A lone arginine stood out among the acidic and hydrophobic residues of the binding site on this target, a DUF1570 domain-containing protein from Chloroflexota. The binder was a nanobody, numbered here sequentially rather than by an antibody scheme.

Target sequence: MRVLGRELADPFTEFWDEFSPDLTVTESDIENGLSTVFGDQGADATAPYEPRWMSLPDDDLAHHVAHELTHQVMVSRKYPKTMRGVGYPPNSAEARVGEDLEEMVLHPSLEVILEPFGFSHEFILNRMAEGARGGMSSAPVPDYGTPWHFTWAIRHCLLRMELPRHLWTPIETIYTERAPEAAALGRELLDIMLEVGWGGREQALEAMTRTRDCLSLDVQDKVLVLDTDTGRIL

Starting nanobody: DVQLVESGGGLVQPGGSLRLSCAASESFSKRKIIAWYRQGPGEQRELVAVIGRRGSTRYADSVKGRFTISRDNAKNMVYLLMSNLRPEDTAVYYCNRVAEGPWGQGTQVTVSS

Predicted starting complex, target first:
Amino acid sequence: MRVLGRELADPFTEFWDEFSPDLTVTESDIENGLSTVFGDQGADATAPYEPRWMSLPDDDLAHHVAHELTHQVMVSRKYPKTMRGVGYPPNSAEARVGEDLEEMVLHPSLEVILEPFGFSHEFILNRMAEGARGGMSSAPVPDYGTPWHFTWAIRHCLLRMELPRHLWTPIETIYTERAPEAAALGRELLDIMLEVGWGGREQALEAMTRTRDCLSLDVQDKVLVLDTDTGRIL
Amino acid sequence: DVQLVESGGGLVQPGGSLRLSCAASESFSKRKIIAWYRQGPGEQRELVAVIGRRGSTRYADSVKGRFTISRDNAKNMVYLLMSNLRPEDTAVYYCNRVAEGPWGQGTQVTVSS
């Protein structure tokens, strides 16, 4: 099947056959590679496909596209979302914290959906780990309690869940040396994630609410949690 | 939504065998990817075996060579044949269509002397 201008085989074709009835996207939308179709931010429908996607090996591209489409599957399955509080602009650090929290909470459930297909994505994992090591080694350590401090804590939790030990260990070392308070908070988030578990929308809703509250992001409605099944804002 | 119902669990001695069954509550006529998962005490649910739409199979490393997933389209059933069972295989076993929630109640497998 052609995807973003490239011919992809199994496991992607099996993924597409399984989930395409649940998607609003068409084969033509995927073949044309329009970034707006995959929930990518900021490209208009006529813009060229982002160059970073075209540099991936076929297996990693297949995994990445399946990952993006799985977000749409999760919407159809009524997984919760974060929303920014009305007092915060769309591109603020506070708005970003909500998006990062959503990604952290949903990611392990997304991986449960993808795991049966057996996608290979080692290239992406290595680049993610290298990017994290590089960014954390060079960036200023965020002040405690700022939005960037919460982003670092959320990233600690996400990377701990996502990376194999050999890629995680160097990152853990950097956290221990430069940002021990963010690491401690990231471990608290991980404890909540492990206690609640994942693989279902009710677990994701509970985890999203509890991790938001752990970061005090419920205070002053910094981050809202939307139950997409009922429409309730928590 | 179509429920998948697990059965065939029980108590078995180490080295023993069990066959788990997965039946749809309604017609299972559409060929779907079906997977078996398990959750041990205090653990996260983990993938055990997968049968694809065309009958391809995949297994977790911990069960390769001991477990066999199969499909009987005529009976609308998916099976997990577990052989050479070990105490670490003790878990609640679930079948699901690519983690399509909600999860069923599962079937308990206990491997103990």

That arginine, target R77, met the binder's CDR3 loop. CDR1 and CDR2 faced the target's acidic D10, E14, D17 and E18, while several binder side chains rested on a hydrophobic patch formed by target V112, I113, P116 and F117.

All structures and effects below were computed from models of the interface, not measured. Each variant was built on and compared with the template, the best design up to that point.

With V50->F/V98->I, predicted affinity fell sharply. Binder V50 had rested on target P116, and the phenylalanine also reached E14 and F117. In CDR3, I98 lost the valine's contacts with target E18, F19 and F117. The new ring may have crowded the patch, though neither edit was tested alone.

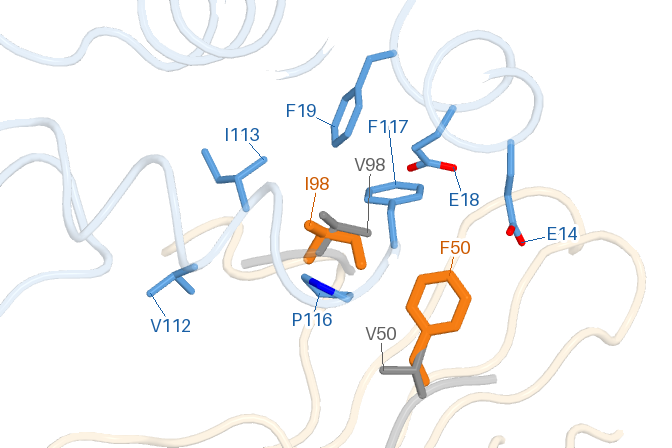
V50->F and V98->I near target E14, P116 and F117, with old side chains gray, new ones orange and target residues blue. Here and below, any dashes link polar atoms that lie close in one sampled model; the text counts only contacts that most of the models share.

K32->R/V98->F was expected to reduce affinity. Either side chain at CDR1 position 32 only grazed the target. F98 kept the valine's contacts and added target P116, but binder A99 left target V112, and binder R53 replaced R54 in pairing with target D17. The ring perhaps displaced its neighbors.

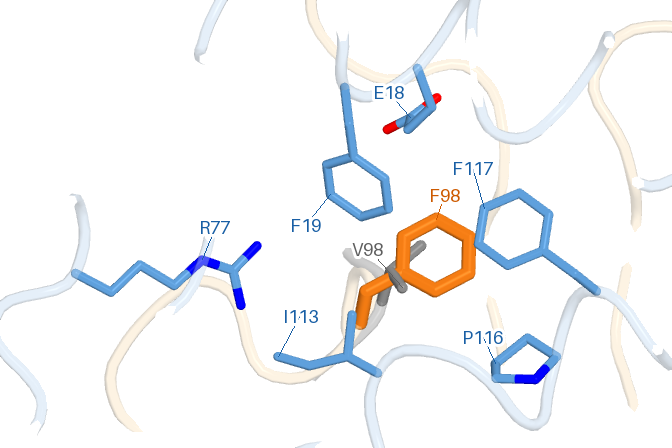
V98->F among target F19, I113, P116 and F117.

Predicted affinity dropped steeply for V50->Y/E100->Y. The edits replaced the valine on target P116 and the glutamate against target R77. This variant could not be placed reliably, so its contacts were unknown, although a second setback with a ring at position 50 suggested limited room there.

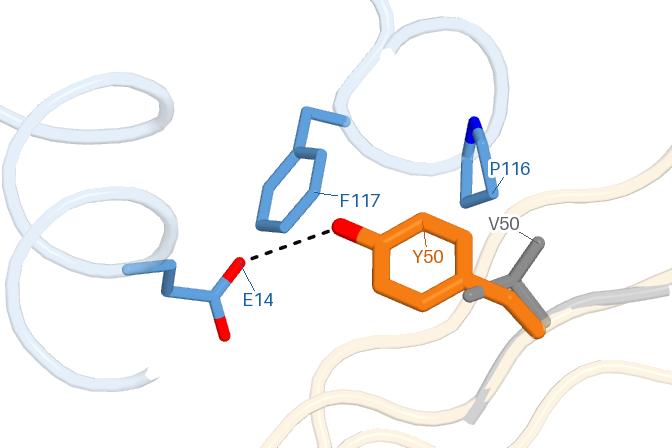
V50->Y beside target E14, P116 and F117.

The CDR2 edits R54->Y/R58->Y were expected to reduce affinity greatly. R54 had formed salt bridges with target D10 and D17, and R58 had hydrogen-bonded to the backbone of target E115 and P116. No dependable binding mode emerged. Removing positive charge opposite an acidic surface was a plausible cause.

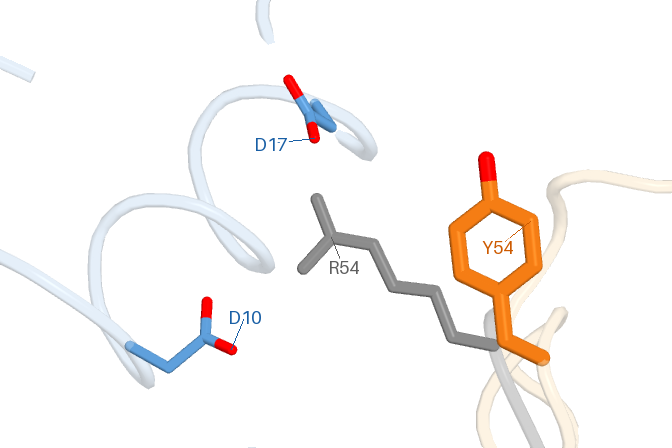
R54->Y near target D10 and D17, with the variant overlaid on the template's pose.

For I33->A/S56->T/A99->V, predicted affinity fell a long way. I33 had covered target E14, E18 and F117, S56 had brushed E14, and A99 had met R77 and V112. The modelled complex was too uncertain to show which edit mattered.

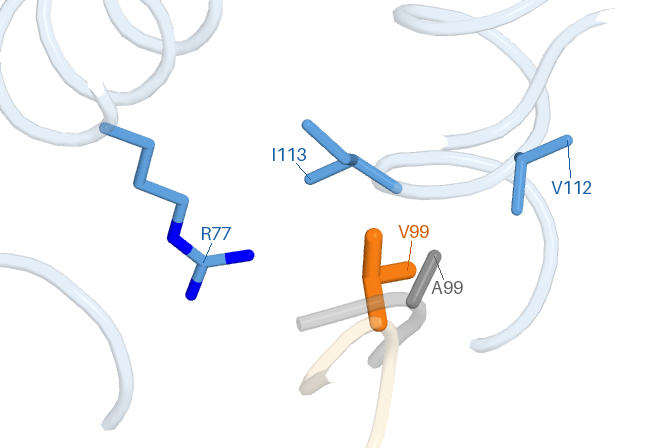
A99->V beside target R77, V112 and I113.

With I33->A/G52->F, predicted affinity rose, and this variant became the template. In CDR1, A33 gave up the isoleucine's packing but kept its backbone hydrogen bond to target E18. In CDR2, F52 covered target E14 and F117, where glycine had offered almost nothing, and binder K32 gained a salt bridge to target D22. The edits looked complementary, with alanine perhaps making room for the ring.

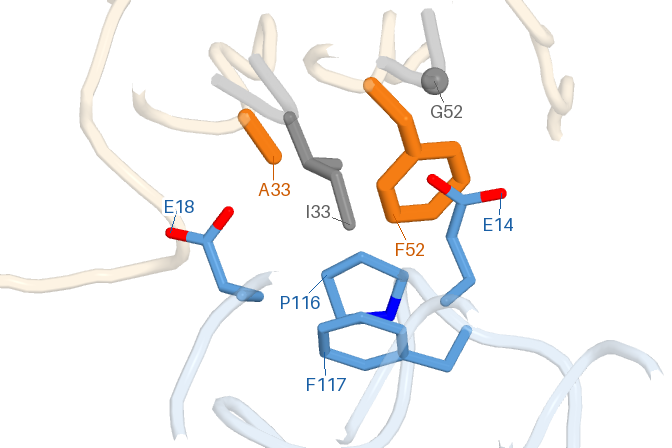
I33->A and G52->F near target E14, E18 and F117.

S56->K/E100->L was expected to enhance affinity, and both edits were carried forward. At CDR2 position 56, a hydrogen bond to target E14 gave way to a salt bridge with D10, a natural partner for lysine. L100 traded the glutamate's salt bridge to target R77 for packing against V112, I113 and G199. Either exchange could have supplied the gain.

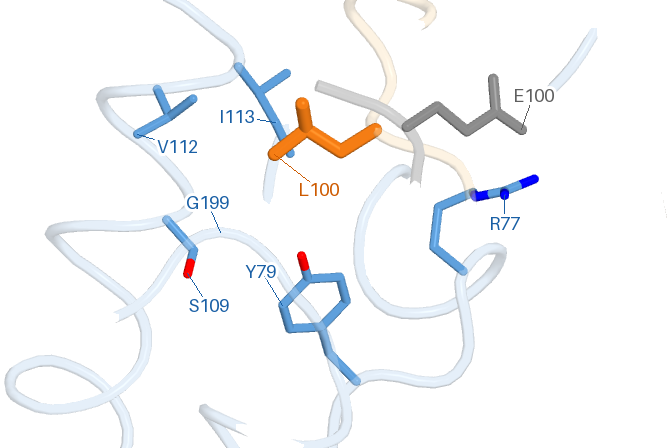
E100->L among target R77, V112, I113 and G199.

V98->I/L100->E left predicted affinity about level, so the template stayed. I98 lost target F19 but gained I113 and a backbone hydrogen bond to R77. E100 restored the salt bridge to target R77 at the cost of the leucine's packing. Gains and losses apparently cancelled.

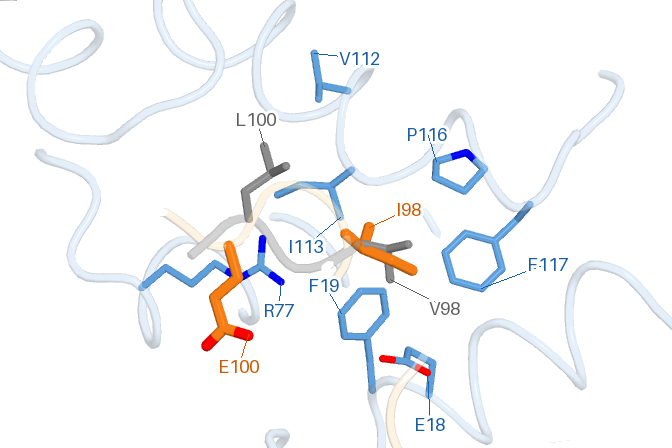
V98->I and L100->E near target F19, R77 and I113.

Predicted affinity fell heavily with K56->S/A99->Y. Serine gave up the salt bridge to target D10 for a hydrogen bond to E14. Y99 kept the alanine's contact with target F19 and added R77 and I113, while binder Q44 and W103 lost target W198 and G199, respectively. The missing charge, the ring's placement or both may have been responsible.

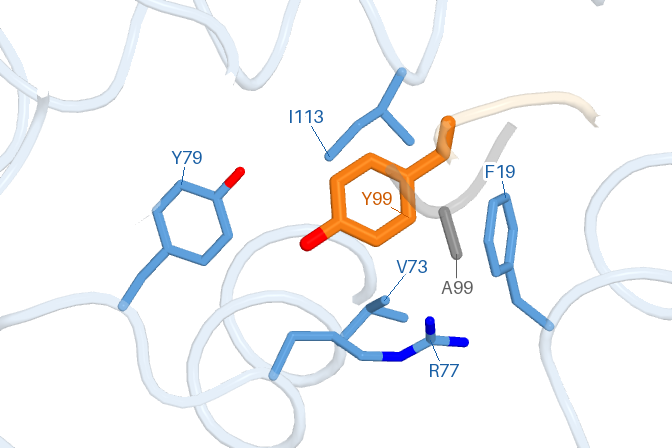
A99->Y among target F19, R77 and I113.

In CDR3, A99->V/L100->A/G101->E was expected to reduce affinity. Position 99 moved from target F19 to V112 and I113, and E101 reached target G200 and the backbone of R201. A100, however, merely skimmed target R77. The new contacts seemingly did not repay the loss of the leucine's packing.

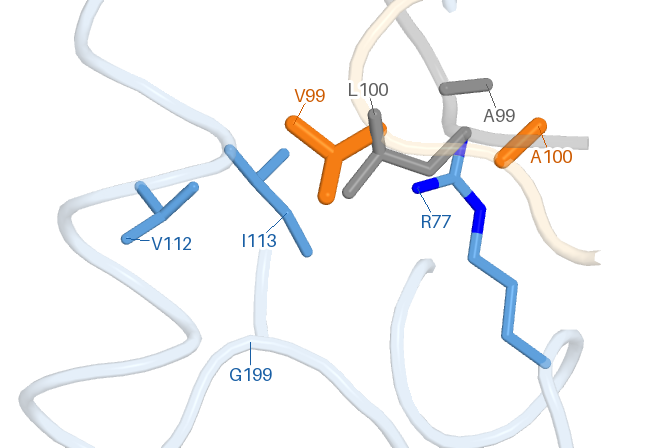
A99->V and L100->A near target R77, V112 and I113, with the template overlaid on the variant's pose.

F52->I/R58->E/V98->I brought a large fall in predicted affinity, with no trustworthy model of the complex. The edits removed the ring on target E14, P116 and F117 and the arginine bonded to the target's backbone. A glutamate side chain ordinarily cannot donate such hydrogen bonds, and nearby target acids may also have repelled it.

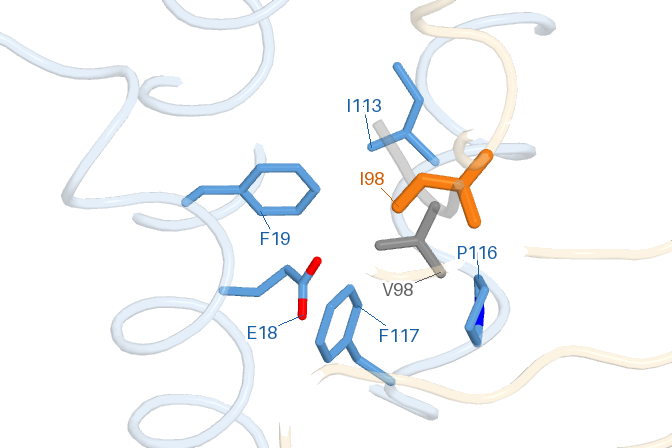
V98->I near target E18, F19, P116 and F117.

Predicted affinity rose with V98->I/A99->Y/L100->E, which became the template. I98 lay against target I113, P116 and F117. Y99 covered target V112 and G199, formerly the leucine's partners. Both residues hydrogen-bonded through their backbones to target R77, which also paired with binder E100. Since V98->I/L100->E alone had changed little, the tyrosine made the difference in this setting, probably by letting the loop have both the packing and the salt bridge.

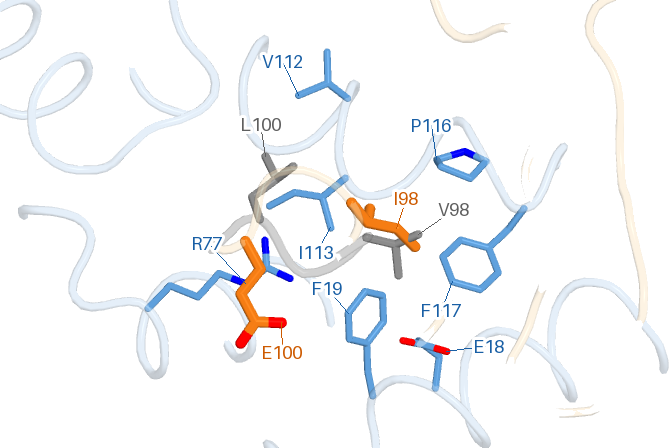
V98->I and L100->E beside target R77, I113, P116 and F117.

After R53->Y/Y99->W, predicted affinity was essentially unchanged, and the template was kept. Y53 lost the salt bridge to target D17 and found no lasting partner. W99 still covered target V112 and G199, without the backbone bond to R77. Both edits seemed tolerated, unless their effects offset each other.

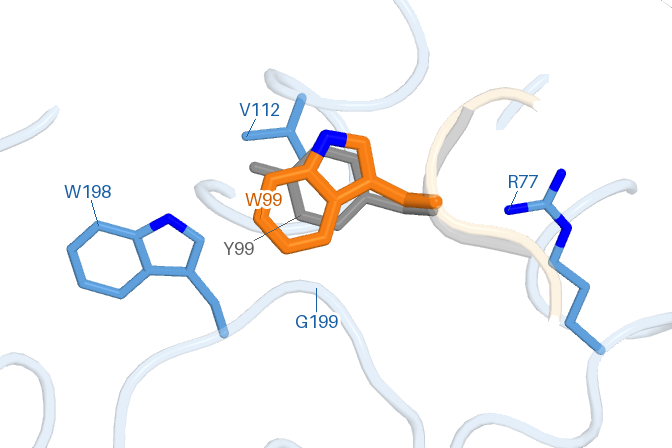
Y99->W beside target R77, V112 and G199.

I98->E/Y99->D was expected to reduce affinity severely. The binder shifted, and position 98 left target I113, P116 and F117, bringing its new charge near target E115. D99 did pair with target R77, but binder K32 lost target D22 and approached that same arginine. Acids evidently suited this largely hydrophobic surface poorly.

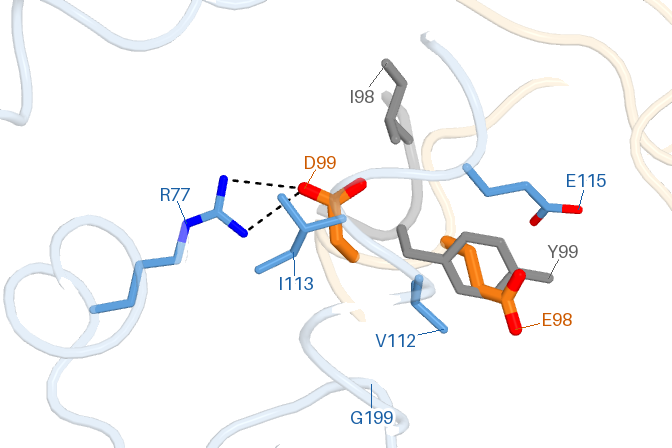
I98->E and Y99->D near target R77, V112 and E115, with the template overlaid on the variant's pose.

With the CDR1 edits K32->Y/A33->Y, predicted affinity fell sharply. Y32 lost the salt bridge to target D22 and made little contact. Y33 extended onto target E18, P116 and F117, while binder I98 lost F117, suggesting competition for a surface already occupied.

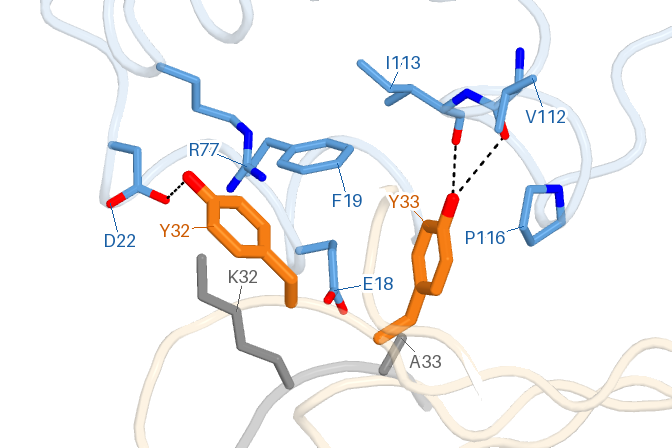
K32->Y and A33->Y near target E18, D22 and P116.

A33->V/E100->F was expected to reduce affinity substantially. V33 added packing on target E18 and F117, and F100 exchanged the salt bridge to target R77 for contacts with Y79 and I113. Binder K32 lost target D22, and binder I98 lost its backbone bond to R77. The added packing apparently could not replace these polar links.

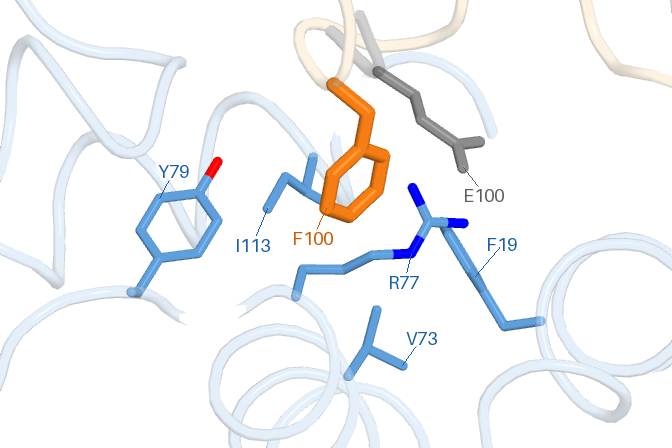
E100->F among target R77, Y79 and I113.

For R58->Y/I98->S/Y99->E, predicted affinity dropped steeply, and the binder's position could not be established. The replaced residues had together covered target V112, I113, P116 and F117, with R58 also bonded to the backbone of P116. Losing that coverage was a likely cause, but no single edit could be blamed.

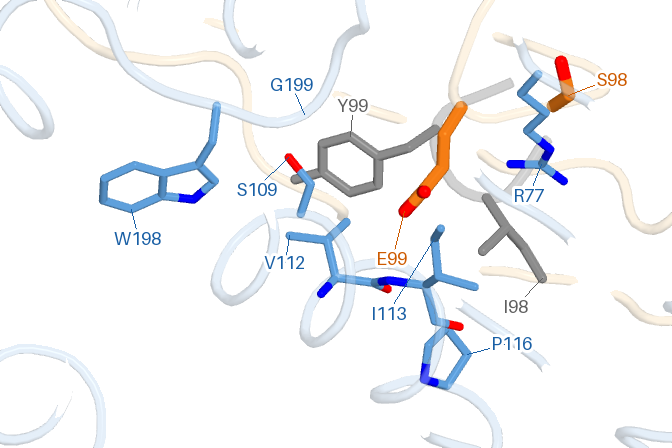
I98->S and Y99->E near target R77, V112, I113 and P116.

The best design overall was the V98->I/A99->Y/L100->E variant, with predicted affinity far above that of the starting nanobody. Its net edits were I33->A/G52->F/S56->K/V98->I/A99->Y, position 100 having returned to glutamate.

Final nanobody: DVQLVESGGGLVQPGGSLRLSCAASESFSKRKAIAWYRQGPGEQRELVAVIFRRGKTRYADSVKGRFTISRDNAKNMVYLLMSNLRPEDTAVYYCNRIYEGPWGQGTQVTVSS

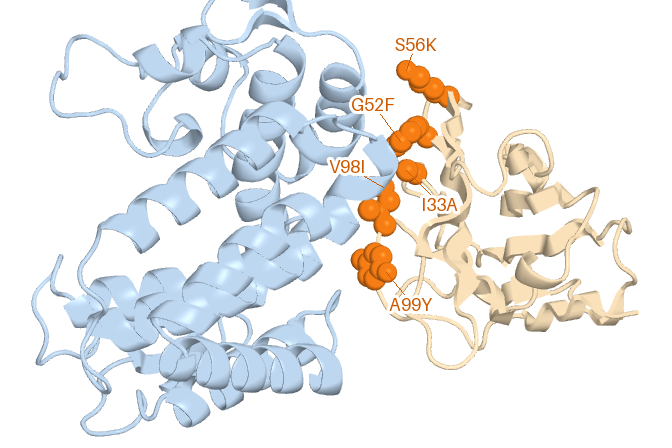
The whole final complex, with the target pale blue, the binder pale orange and side chains that differ from the start as orange spheres.

The predictions favored a fitted hydrophobic center bordered by complementary charges. At the center, the binder had an aromatic F52 and an aliphatic I98 on target P116 and F117, with small neighbors at positions 33 and 50. An aromatic residue at 99 was favored when it covered target V112 and G199 alongside binder I98 and E100, leaving the glutamate and the CDR3 backbone to hold target R77.

At the border, the favored designs set binder K32, R54 and K56 against target D22, D17 and D10, respectively, and kept binder R58 as a donor to the target's backbone, while binder R53 appeared more dispensable. Although the evidence came mostly from combined edits, the predictions argued against rings at binder positions 33, 50 and 100, acids at 58, 98 and 99, and giving up the positive charges at 32, 54, 56 and 58.